Redesigning a Minibinder Against a DUF1844 Protein

The surface this binder covers is mostly helical, with exposed aromatic and aliphatic side chains bordered by acidic ones. It belongs to a DUF1844 domain-containing protein from Actinomycetota, and the binder is a 94-residue minibinder.

Target sequence: MSNTPDPENSRTNKTNEAGQEKLAELDRLRNEILSSSPEIVIANHCFGLFELAAIYLSDSPPRLRDATLAIDALAGLAGSIKGRLGEYELEILDGISQLRLAFVQMSTLSTETAKTD

Starting binder: SREREENLLRIIRIFLENGSVADVPPFYAVRLFLISADDEEEIRRRLDEALELLEESGLPRERKRRLRRRFRLIAIVIIVLFRRRRRIRRRRRR

Predicted starting complex, target first:
Amino acid sequence: MSNTPDPENSRTNKTNEAGQEKLAELDRLRNEILSSSPEIVIANHCFGLFELAAIYLSDSPPRLRDATLAIDALAGLAGSIKGRLGEYELEILDGISQLRLAFVQMSTLSTETAKTD
Amino acid sequence: SREREENLLRIIRIFLENGSVADVPPFYAVRLFLISADDEEEIRRRLDEALELLEESGLPRERKRRLRRRFRLIAIVIIVLFRRRRRIRRRRRR
Repeated sequence: MSNTPDPENSRTNKTNEAGQEKLAELDRLRNEILSSSPEIVIANHCFGLFELAAIYLSDSPPRLRDATLAIDALAGLAGSIKGRLGEYELEILDGISQLRLAFVQMSTLSTETAKTD
Repeated sequence: SREREENLLRIIRIFLENGSVADVPPFYAVRLFLISADDEEEIRRRLDEALELLEESGLPRERKRRLRRRFRLIAIVIIVLFRRRRRIRRRRRR
């Protein structure tokens, strides 16, 4: 009579459930991305770079070098996929232009603040 | 800090006044301004400041109406999220 099931079943179930929940979460995330149009997903990344640049420009003092990196990255990405983002293209190109204008104005402000002190 | 607040306001003004043809740049700048506030009262004060900048801008009346609605809606969302974080009272690194 080899009736020694059980103790491992409970432990295995806990480990298996945690692992399966993690894998299910990753699958769900993957499926959400795949069900979205690539234009929307990529546009969201561009908006993230726009926001990053604004964060750097708004710091005190403005992080101008870091902002330049974010702006150049956004512009390079937009340029390499020109014509492929539909309605989002206008938003991104307008954003790049506005960031460059803001960079110049924040750069001038930093110089004036340093002189005043 | 107050200096960061002033810098964000300058950036918002630039986006509202300097030939912007799209709503996303001013919307994201205002969102950043509101979400960086320390408390709910400050969120409301910052919303009022952003709306004043919008009204002062030379944007067409229809764009102002659309952006005004968007600024108010995003402020409501941020206040709700802020209330949820305060109720949980946990330090979560995300």

The binder's first helix runs past target residues S58 to S60 and Q98 to L109. A loop then crosses the target's D94, and the second helix covers its F47 to I55. All structures and mutational effects described here are computed, not measured. Each variant is made from, and compared with, the best binder so far, called the parent sequence.

The V24L variant is set against the starting binder, and its predicted binding is superior. Leucine, in the second helix, keeps valine's contacts with target F47 and E91 and also reaches Y88, while binder Y28 gains contact with target E51. The longer side chain probably fills this aromatic edge better. V24L is carried forward.

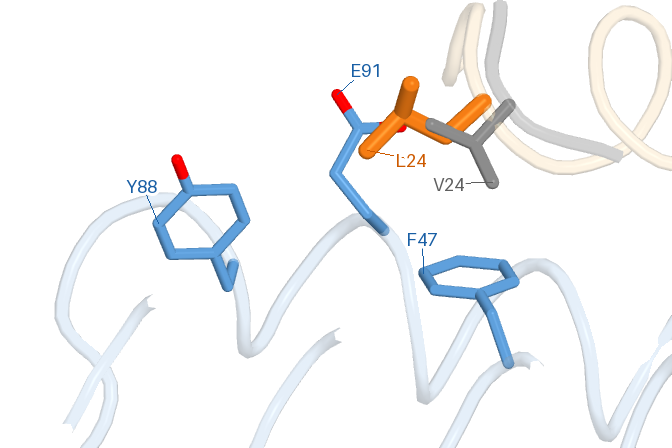
V24L beside target F47, Y88 and E91, with the old side chain gray, the new one orange and target residues blue. Each close-up shows one of several predicted models, with close polar atoms joined by dashes; the text follows the consensus of the predictions, so the two can differ.

For L8M with Y28L, the predicted verdict is improved binding. Methionine rests against target S58 as leucine did. L28 stays on target F47 and F50 but gives up tyrosine's hydrogen bond to N44 and contact with E51. Binder L24 also loses touch with target Y88, so the contacts do not explain the gain. Both mutations are kept.

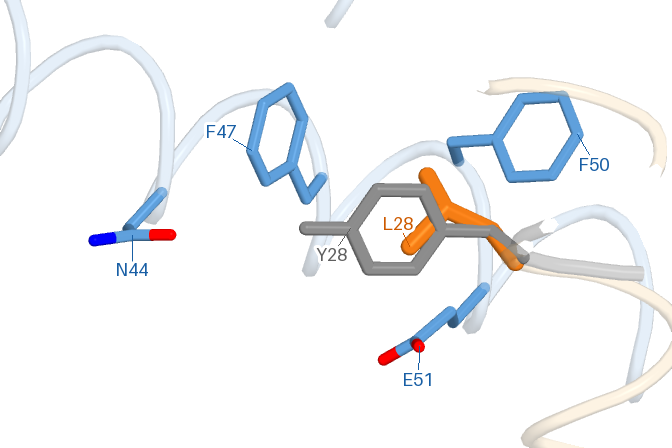
Y28L with target N44, F47, F50 and E51.

Carrying R10I, the binder forms a modelled interaction that roughly matches that of the parent sequence. Isoleucine lies against target L109 just as arginine did, suggesting that the charge contributes little here. The mutation is set aside.

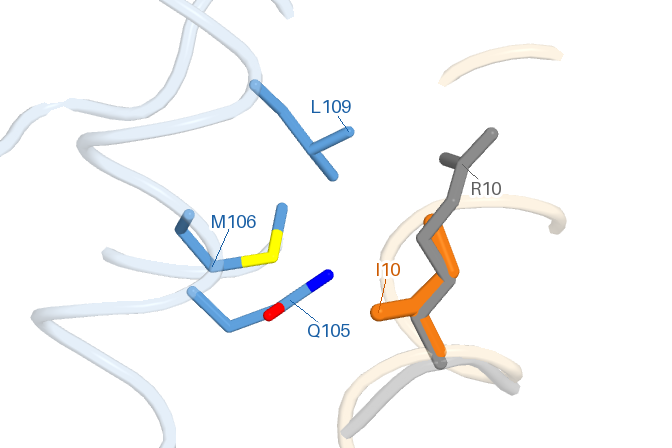
R10I with target Q105, M106 and L109.

The R89S form is predicted to grip the target about as tightly. Position 89 is in the fourth helix, where neither side chain makes lasting contact with the target. The parent sequence stands.

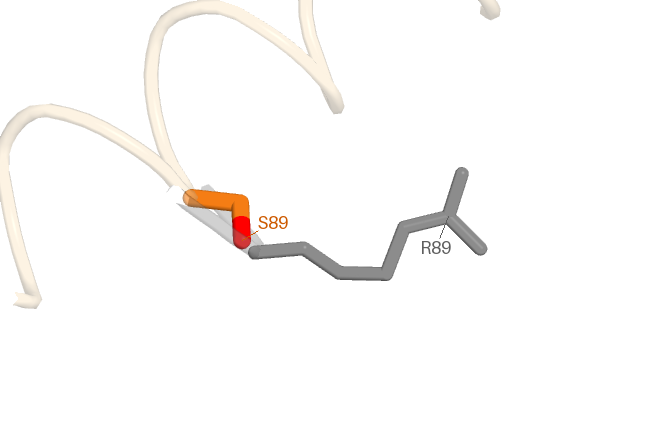
R89S, with no target residue close enough to show.

Together, I14V, A22S and L73A give a predicted gain in affinity. In the first helix, V14 adds target L101 to isoleucine's contacts with A102 and Q105. In the loop, S22 trades alanine's packing against target E91 and D94 for an added hydrogen bond to D94, whose carboxylate suits a hydroxyl partner. Position 73 lies off the interface. Credit cannot be divided, and all three enter the parent sequence.

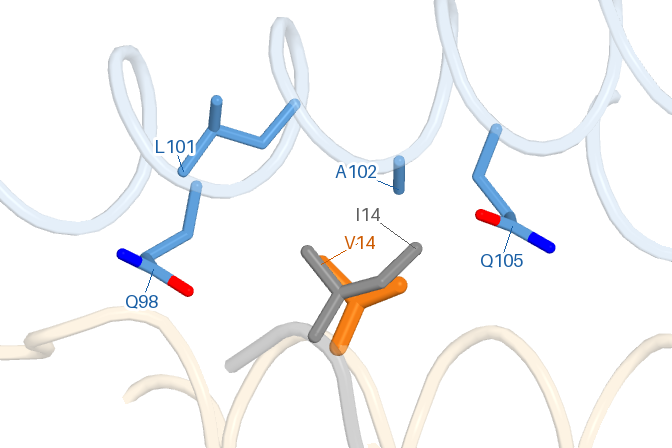
I14V with target Q98, L101, A102 and Q105.

When M8N with V21K is set against the parent sequence, its computed binding is inferior. Asparagine only grazes target S58, where methionine sat snugly. Lysine keeps the loop's backbone hydrogen bond to target D94 but loses valine's packing there and forms no salt bridge. Either loss could be responsible, and neither mutation is kept.

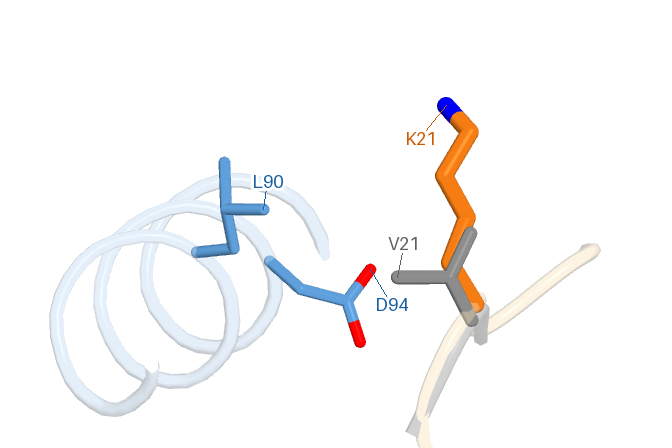
V21K near target L90 and D94.

The predicted verdict on R10I with I35R is improved binding. Position 10 shifts from target L109 to Q105 and M106. At position 35, where isoleucine made no consistent contact, arginine reaches a salt bridge with target E51. Since R10I alone was neutral in an earlier parent, this charge pairing is the likelier cause. Both are carried forward.

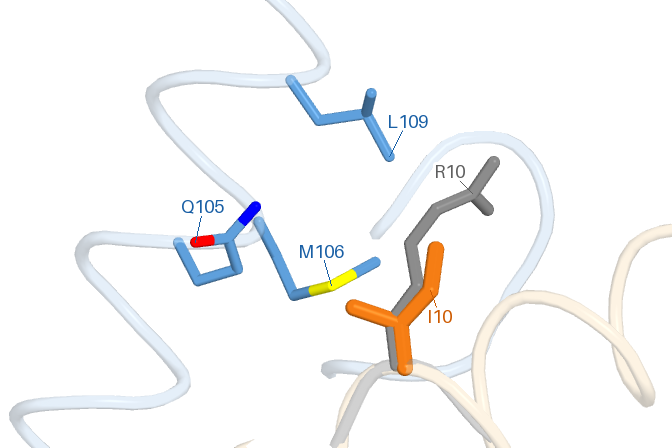
R10I against target Q105, M106 and L109.

Carrying I11T and V21F, the binder has a far weaker predicted interaction, and the model cannot place it reliably. In the parent sequence, I11 nestles among target L57, S58, A102 and M106, a largely nonpolar site that may suit the smaller, polar threonine poorly. Phenylalanine might also crowd target D94. Both are discarded.

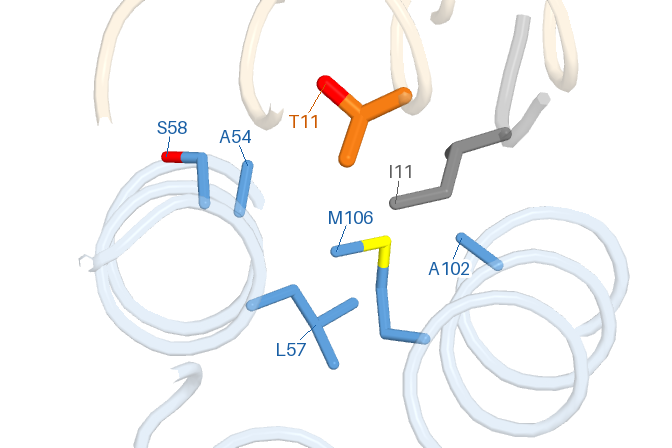
I11T with target A54, L57, S58, A102 and M106.

The S22H and L32W form is expected to grip much less tightly. Histidine leans against target L90, E91 and D94 but loses serine's hydrogen bonding to D94. Tryptophan keeps leucine's contact with target I55 and loses that with E51. Either ring may be too bulky, and the parent sequence stands.

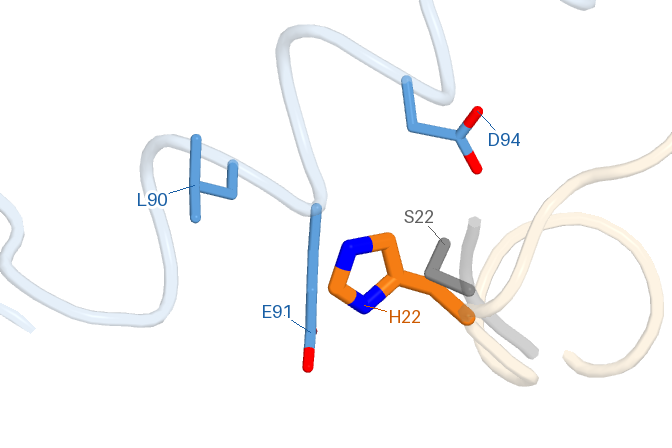
S22H with target L90, E91 and D94.

R4Y with I10L brings a large predicted loss in affinity. Tyrosine moves to target S58, abandoning arginine's salt bridge with D59, while leucine preserves the contacts with target Q105 and M106. The lost charge pair is the more evident suspect, though it is not isolated. Neither mutation is retained.

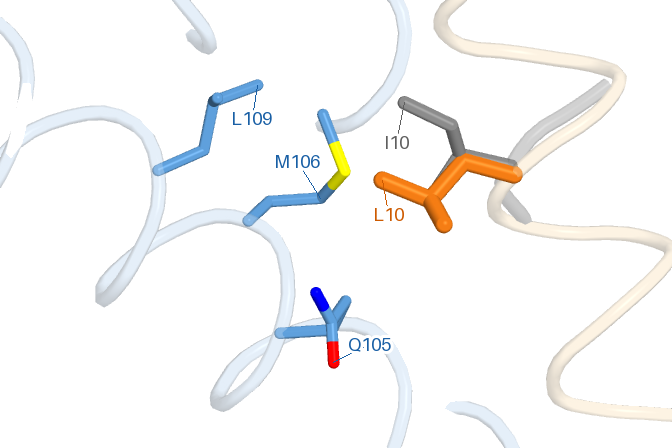
I10L with target Q105, M106 and L109.

Set against the parent sequence, S22Q shows inferior predicted binding. Glutamine spreads over target L90, E91 and D94 and keeps the backbone hydrogen bond to D94, but serine's additional bond is gone, and binder V21 slips off that aspartate. As with histidine, broader contact apparently cannot replace a well-placed hydroxyl. Serine stays.

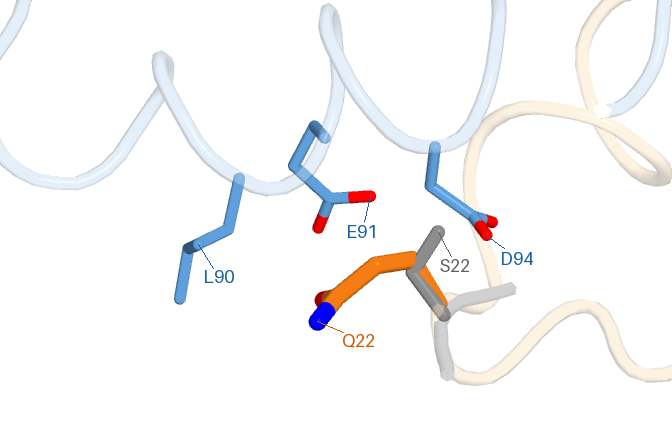
S22Q with target L90, E91 and D94.

For R4K, L28W and L32K, the computed verdict is greatly reduced binding, with no dependable arrangement of the complex. The variant alters the partner of target D59, adds bulk against target F47 and F50, and puts a charge beside target I55. Any of these could be at fault, and all are dropped.

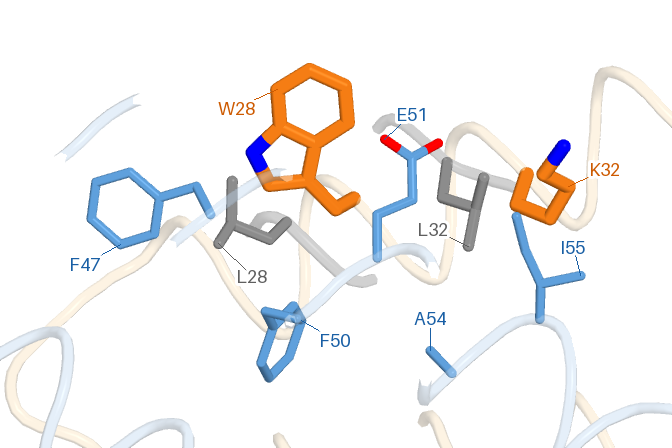
L28W and L32K with target F47, F50, E51, A54 and I55.

Carrying R4K and A29K, the binder forms a much weaker modelled interaction, again without a trustworthy placement. Binder A29 only brushes target F50, and lysine may not fit there. At position 4, lysine keeps the charge but lacks arginine's reach and broad hydrogen-bonding group, which may matter to target D59. The variant is set aside.

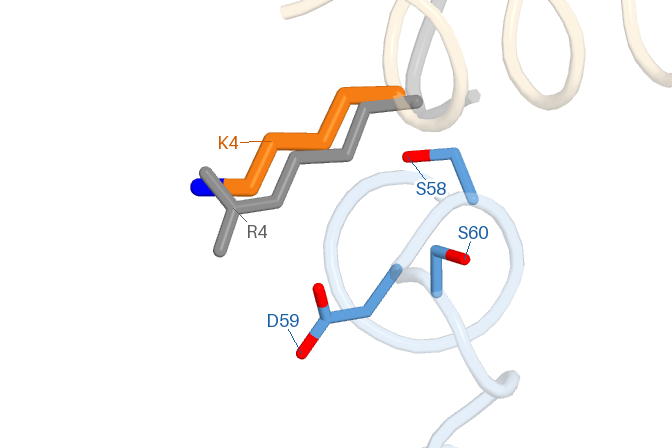
R4K, overlaid on the parent's pose, with target S58, D59 and S60.

The R4V and L32M form is predicted to grip less tightly. Valine still touches target D59 but cannot form a salt bridge. Methionine keeps target I55 and exchanges E51 for A54, while binder I11 loses target A102. The cost cannot be assigned to one mutation, and neither is kept.

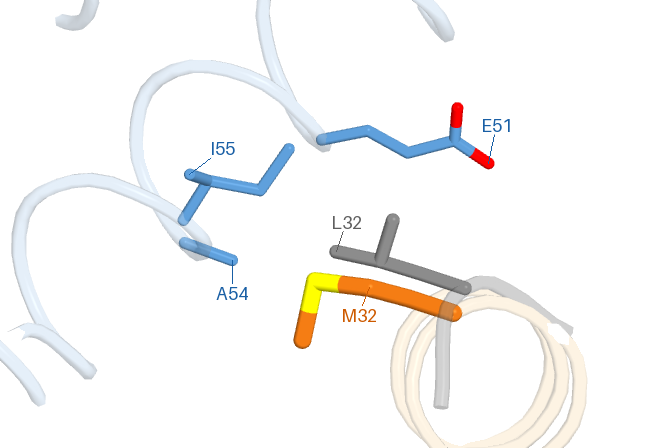
L32M with target E51, A54 and I55.

R4K, V14I and F15Y together give a large predicted loss in affinity, and the binder's position becomes uncertain. Isoleucine restores the starting residue at 14. Tyrosine adds a hydroxyl where F15 sits among target F50, Q98, L99 and A102, and burying it could be costly. R4K again clouds the interpretation. The parent sequence is unchanged.

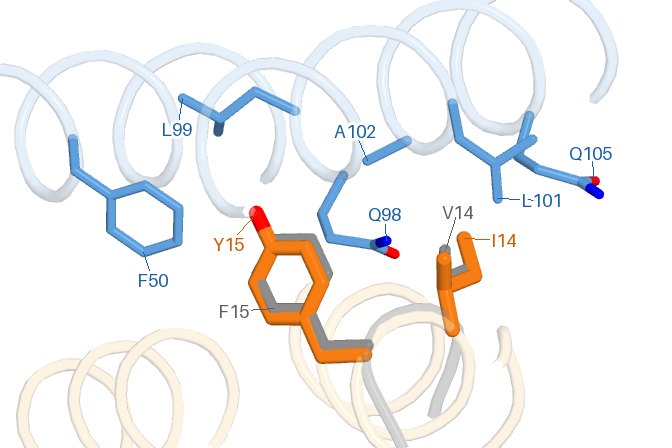
V14I and F15Y with target F50, Q98, L99, L101, A102 and Q105.

When L32H with R35L is compared with the parent sequence, its predicted binding is far inferior. Histidine touches target I55 but no longer E51, and leucine at 35 loses the salt bridge without finding another partner. This fits a useful role for R35, although histidine may share the blame. Both are discarded.

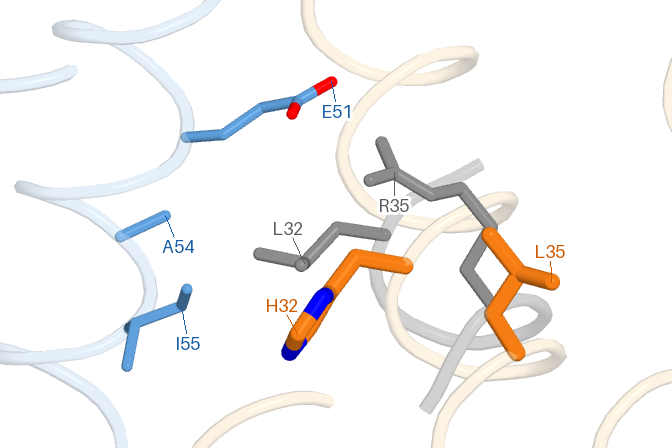
L32H and R35L with target E51, A54 and I55.

The best design therefore carries L8M, R10I, I14V, A22S, V24L, Y28L, I35R and L73A. Its interface is modelled with confidence, and its predicted binding is far better than that of the starting binder.

Final binder: SREREENMLIIIRVFLENGSVSDLPPFLAVRLFLRSADDEEEIRRRLDEALELLEESGLPRERKRRLRRRFRAIAIVIIVLFRRRRRIRRRRRR

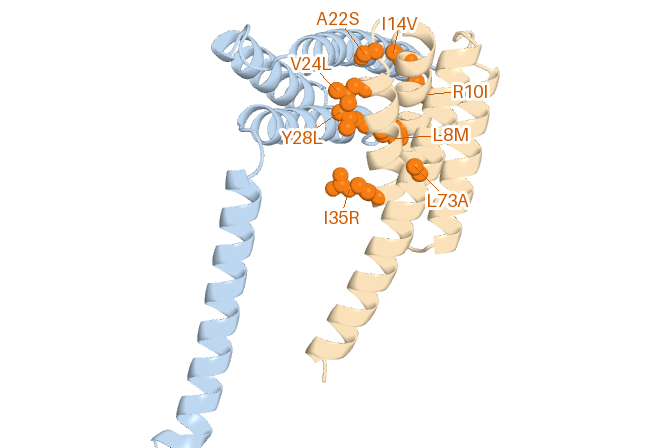
The final complex, with the target pale blue, the binder pale orange and side chains that differ from the start as orange spheres.

Against this target, the predictions favor a nonpolar center with polar anchors at its edges. Binder I11, V14 and F15 cover the patch formed by target F50, L57, L101, A102 and M106, while leucines at 24, 28 and 32 cover target F47, F50 and I55. The clearest single-mutation evidence supports leucine over valine at 24, and serine over glutamine at 22, facing target D94. Arginines supply the salt bridges, from position 4 to target D59 and from 31 and 35 to target E51.

The predictions argue against replacing R4 even with lysine, enlarging V21 or S22, exchanging L32, and adding polarity at 8, 11 or 15. Most of these warnings come from combined mutations, so they are less certain for any one position.